Interviewer: A tyrosine sits on a loop at this site, beside a mostly helical surface of a bacterial chemotaxis protein, or possibly one domain of it. The binder is a nanobody, numbered sequentially rather than by an antibody scheme.

The target is: MSEPAWLSYAGAITGTIGAITGIAGATMGYISYRRSGQMKALDLRLELRKAVNELRTAVQNLPSLLERAKNSHTAVASAIGHLGSGALQQWLSECEADLSAAKTLEAEVPDPSANYEHLAHSELETKLVAVHSLQSKATRLSEKYHAALAADDKEREQIRADVRVRTQAKL

The starting nanobody is: DVQLVESGGGLVQPGGSLRLSCAASESTFSTLTMAWYRQGPGEQRELVAVIFSDGSTRYADSVKGRFTISRDNAKNMVYLLMSNLRPEDTAVYYCNRLFPGPWGQGTQVTVSS

Designer: That is the target's Tyr116. All structures and outcomes here are computed, not measured by experiment.

Interviewer: The first candidate puts valine in place of the binder's Thr31, which rests against the target's Thr104 from CDR1.

Designer: That is predicted to be neutral, so the starting design stays. Valine keeps the contact, probably because its shape resembles threonine's.

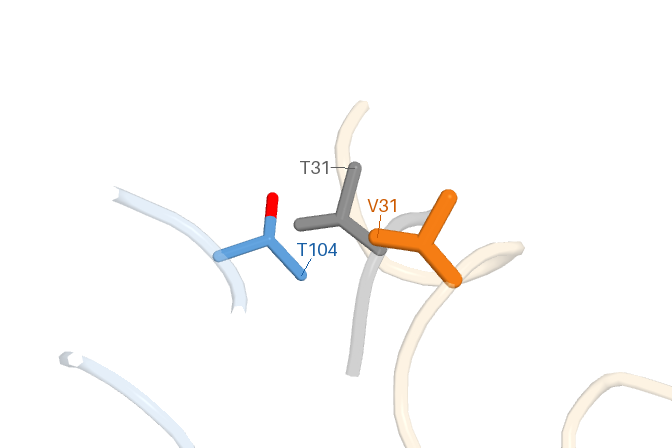
Valine (orange) replaces the binder's Thr31 (gray) beside the target's Thr104 (blue). Each close-up shows one of several predicted models, with close polar atoms joined by dashes; the discussion ignores those that don't recur across predictions.

Interviewer: What about phenylalanine in place of Leu32, with valine in place of Phe99? Leu32 lies against the target's Glu108, while Phe99, in CDR3, touches its Pro110, Tyr116, Lys127 and Val131.

Designer: The pair is predicted to destabilize the complex greatly, leaving no reliable pose. Valine may underfill that largely nonpolar pocket, but either substitution could be responsible.

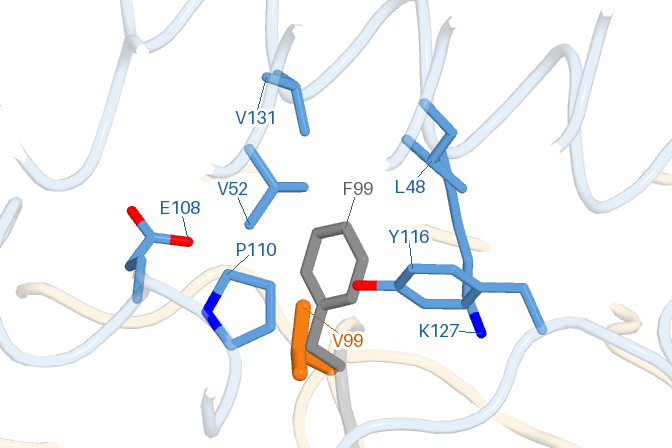
Valine at 99, overlaid on the earlier pose, near the target's Pro110, Tyr116 and Val131.

Interviewer: And methionine alone in place of Phe99, in the same pocket?

Designer: It is predicted to be very harmful, and the binder cannot be placed with confidence. Methionine is nonpolar but flexible, which suggests the pocket favors a flat, rigid ring.

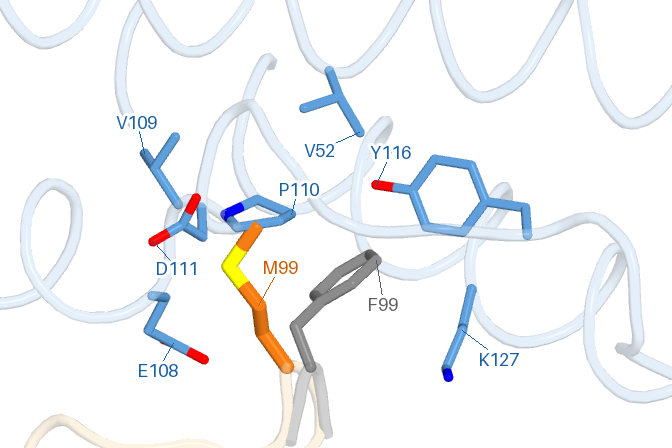
Methionine at 99, overlaid on the earlier pose, near the target's Pro110 and Tyr116.

Interviewer: Suppose tyrosine goes in place of Leu32, by the target's Glu108, and isoleucine in place of Phe99, by its Tyr116.

Designer: Together they are predicted to be strongly deleterious, with no dependable binding mode. Losing the ring at 99 could explain that, though a bulkier residue at 32 may contribute.

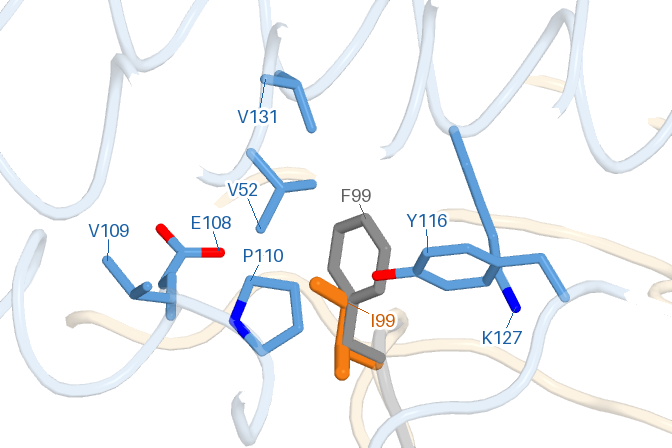
Isoleucine at 99, overlaid on the earlier pose, near the target's Pro110, Tyr116 and Val131.

Interviewer: In CDR2, Phe52 sits against the target's Ala130, and Ser53 grazes its Lys137. What about leucine in place of Phe52 and glutamate in place of Ser53?

Designer: This candidate is predicted to stabilize the complex and becomes the best design so far. Glu53 forms a salt bridge with Lys137, while Leu52 only brushes the target's Ala130 and Ser133. The binder's Tyr37 gains a hydrogen bond to Lys127, its Arg58 reaches Val129, and its Leu98 meets Ala130, although its Arg97 loses a hydrogen bond to the backbone of Ala107. Charge pairing is a plausible reason, but neither substitution is isolated. Both carry forward.

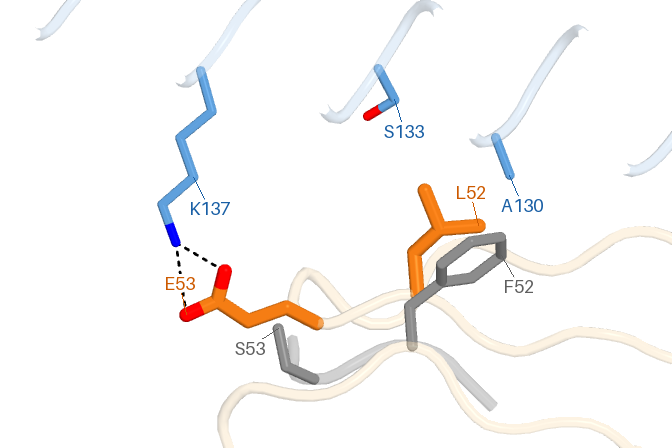
Leucine at 52 and glutamate at 53, with the target's Ala130, Ser133 and Lys137.

Interviewer: From there, take aspartate in place of Arg58, which touches the target's Thr126 and Val129, plus tyrosine in place of Phe99, whose pocket now includes the target's Val52.

Designer: The combination is predicted to be highly deleterious, and the binder's position becomes uncertain. It reverses a charge and adds a hydroxyl, and this candidate cannot separate those effects.

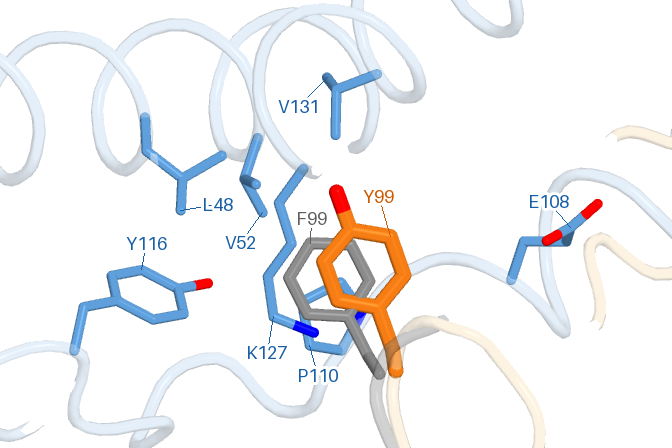
Tyrosine at 99, overlaid on the earlier pose, near the target's Leu48, Val52 and Tyr116.

Interviewer: Then what does tyrosine in place of Phe99 do in that pocket by itself?

Designer: It too is predicted to destabilize the complex severely, with no trustworthy pose. A ring is evidently not enough. The hydroxyl may crowd the pocket or be buried without a hydrogen-bond partner.

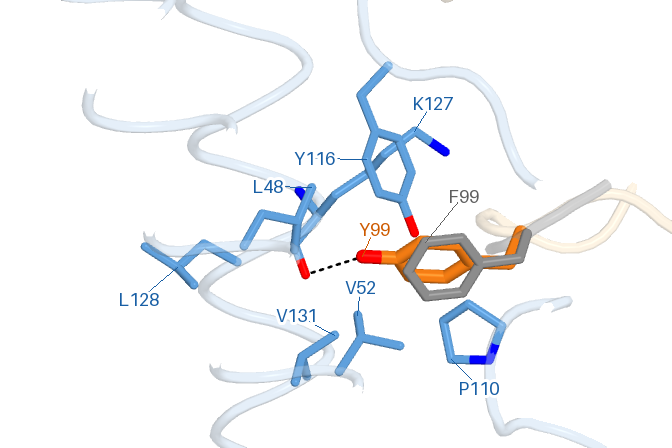
Tyrosine at 99, with the target's Leu48, Val52, Tyr116 and Val131.

Interviewer: How about glutamate in place of the binder's Val50, which leans on the target's Thr126?

Designer: That is predicted to be very harmful, and no convincing arrangement emerges. A longer, charged side chain probably pays to shed water where a small nonpolar one fits.

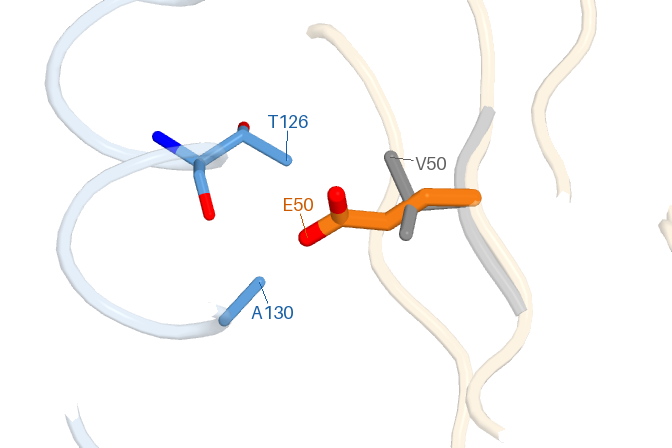
Glutamate at 50, overlaid on the earlier pose, near the target's Thr126 and Ala130.

Interviewer: Consider histidine in place of that Val50, with lysine in place of Thr31, which now hydrogen-bonds to the target's Thr104.

Designer: They are predicted to be deleterious. Lys31 touches Thr104 without the hydrogen bond, and His50 scarcely reaches Thr126. The binder's Leu47 and Arg58 lose Thr126, and Arg58 also loses Val129. Its Gln44 meets the target's His118 and its Arg97 regains the Ala107 bond, but looser packing around Thr126 seems to outweigh those gains. The blame cannot be divided.

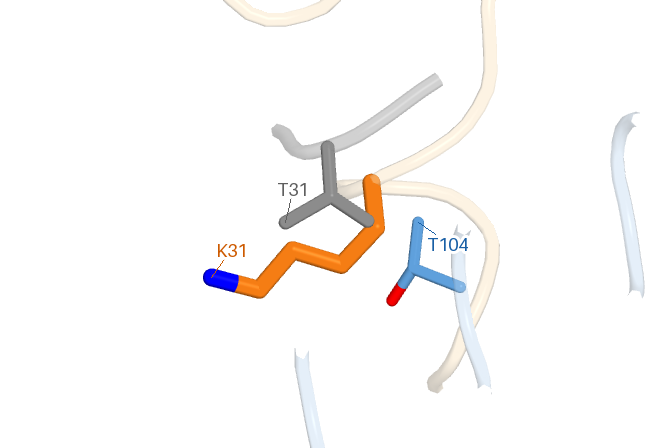
Lysine at 31, beside the target's Thr104.

Interviewer: The binder's Leu98 touches the target's Lys127 and Ala130, with a backbone hydrogen bond to Lys127. What if phenylalanine goes in place of Leu98, and leucine in place of the pocket-bound Phe99?

Designer: The swap is predicted to destabilize the complex greatly, leaving the pose unresolved. The composition is unchanged, so where the ring sits appears to matter.

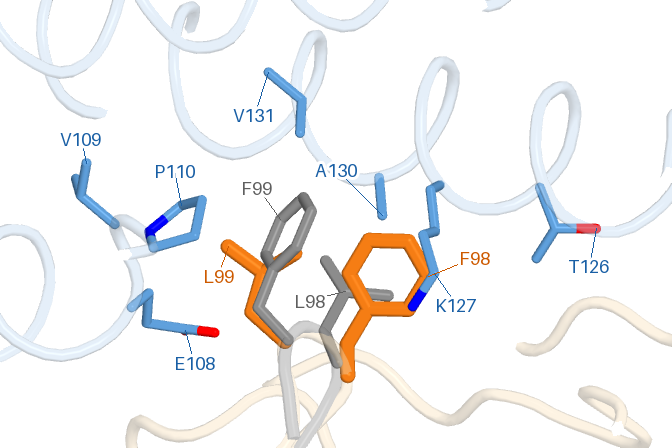
Phenylalanine at 98 and leucine at 99, overlaid on the earlier pose, near the target's Pro110, Lys127 and Ala130.

Interviewer: And leucine in place of Phe99, by the target's Tyr116, with lysine in place of Thr33, which hydrogen-bonds to its Glu108 through backbone and side chain?

Designer: This is predicted to be strongly harmful, again without a credible pose. Lysine could in principle pair with Glu108, but any benefit may be masked by losing the threonine hydroxyl or the ring at 99.

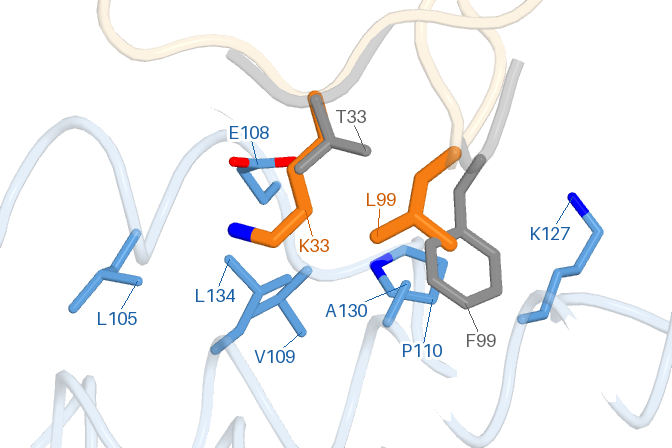
Lysine at 33 and leucine at 99, overlaid on the earlier pose, near the target's Glu108 and Pro110.

Interviewer: What about proline in place of Arg58, against the target's Thr126 and Val129?

Designer: It is predicted to be harmful. Proline keeps Val129, but both it and the binder's Val50 lose Thr126. The binder's Leu52 settles against Ser133 and Leu134, while its Asp61 comes near the target's Glu125. Lost packing and repulsion between those acids may account for the result.

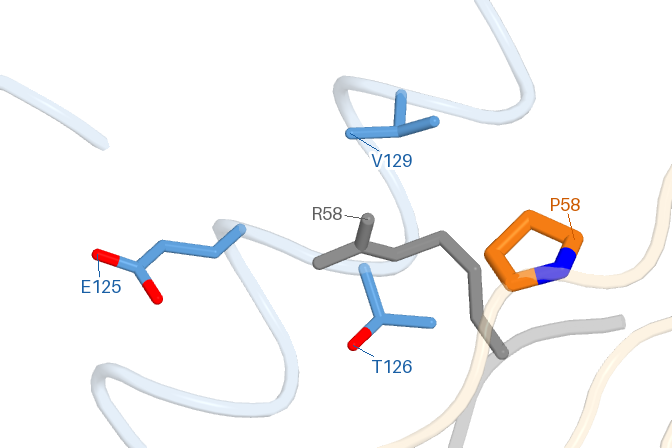
Proline at 58, with the target's Glu125, Thr126 and Val129.

Interviewer: Take glutamine in place of Leu98, beside the target's Lys127 and Ala130.

Designer: It is predicted to be highly deleterious, with no settled placement. Glutamine is similar in size but polar, so leucine's nonpolar contact with the alanine and the lysine's hydrocarbon stem probably matters.

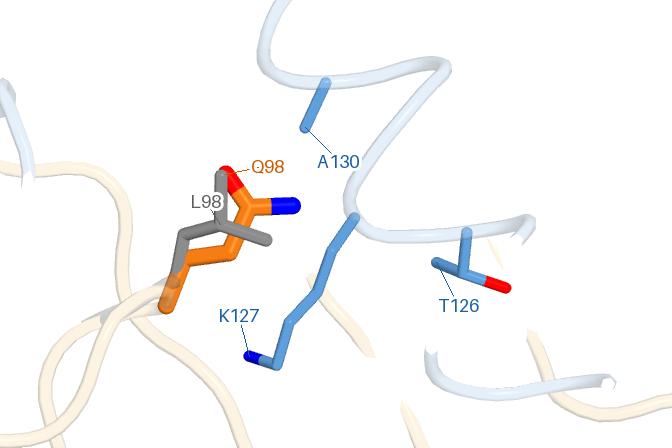
Glutamine at 98, with the target's Thr126, Lys127 and Ala130.

Interviewer: And aspartate in place of Leu98, next to that same lysine?

Designer: That is predicted to destabilize the complex sharply, and the pose is again unreliable. A nearby positive charge apparently cannot compensate for lost nonpolar packing.

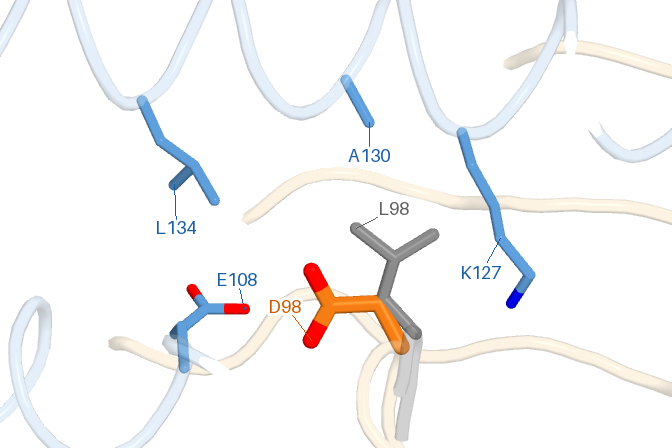
Aspartate at 98, overlaid on the earlier pose, near the target's Glu108, Lys127 and Ala130.

Interviewer: What about phenylalanine in place of Leu98, by the target's Ala130, with alanine in place of Arg97, which only skims its Ala107?

Designer: The pair is predicted to be very harmful, giving no clear binding mode. The ring may be too bulky, or the arginine may support the loop. Neither is tested alone.

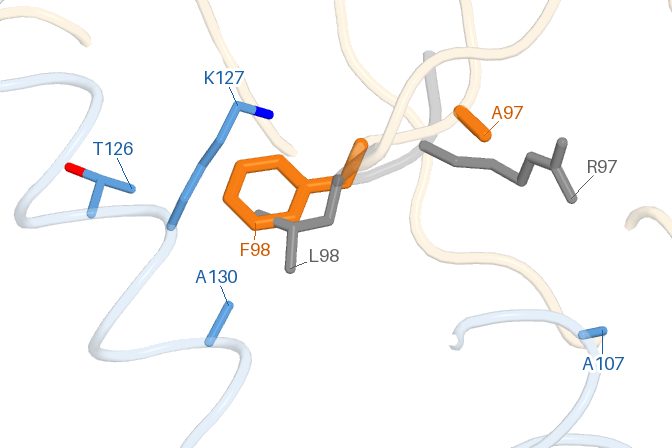
Alanine at 97 and phenylalanine at 98, with the target's Ala107, Lys127 and Ala130.

Interviewer: And isoleucine in place of Arg58, on the target's Thr126 and Val129?

Designer: It is predicted to be beneficial and is kept. Isoleucine holds both contacts and adds Ala130. The binder's Arg97 recovers its bond to the Ala107 backbone, though its Thr31 loses the Thr104 hydrogen bond and its Phe99 no longer touches Lys127. A branched nonpolar side chain probably suits this helical patch better than a long, charged one.

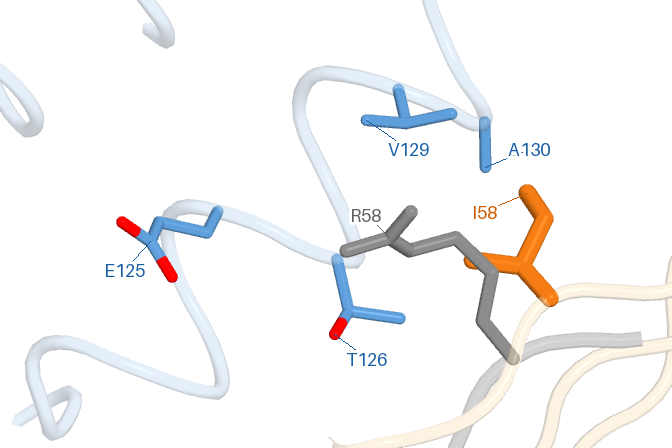
Isoleucine at 58, with the target's Thr126, Val129 and Ala130.

Interviewer: Which design is best overall?

Designer: That last one, carrying Leu52, Glu53 and Ile58. It is predicted to stabilize the complex greatly relative to the start, though its modelled interface is only moderately confident.

Its sequence is: DVQLVESGGGLVQPGGSLRLSCAASESTFSTLTMAWYRQGPGEQRELVAVILEDGSTIYADSVKGRFTISRDNAKNMVYLLMSNLRPEDTAVYYCNRLFPGPWGQGTQVTVSS

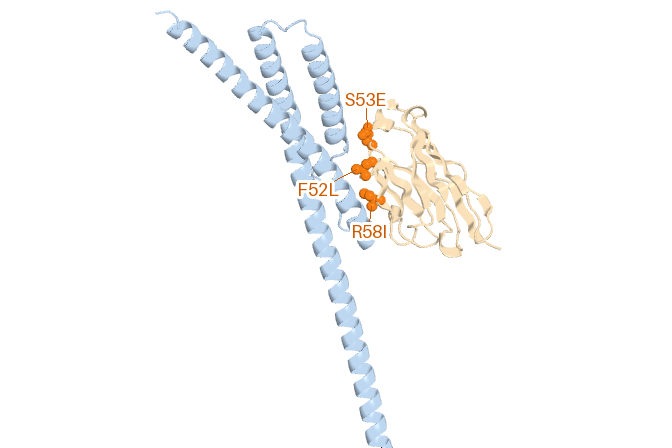
The final complex, with the target pale blue, the binder pale orange and the substituted side chains as orange spheres.

Interviewer: So what does this target want from a binder?

Designer: The predictions favor phenylalanine at binder position 99, in the pocket of the target's Val52, Pro110, Tyr116 and Val131, and leucine at 98, against Lys127 and Ala130. They favor compact nonpolar side chains at 50 and 58, along the helix bearing Thr126. Glutamate at 53, facing Lys137, is favored in company with leucine at 52. Hydrogen bonds from the binder's Thr33, Tyr37 and Arg97 to Glu108, Lys127 and Ala107 complete the modelled interface, while position 31 tolerates valine in the starting design. The predictions argue against replacing Phe99, even with tyrosine, and against polar side chains at 98, glutamate at 50 and proline at 58.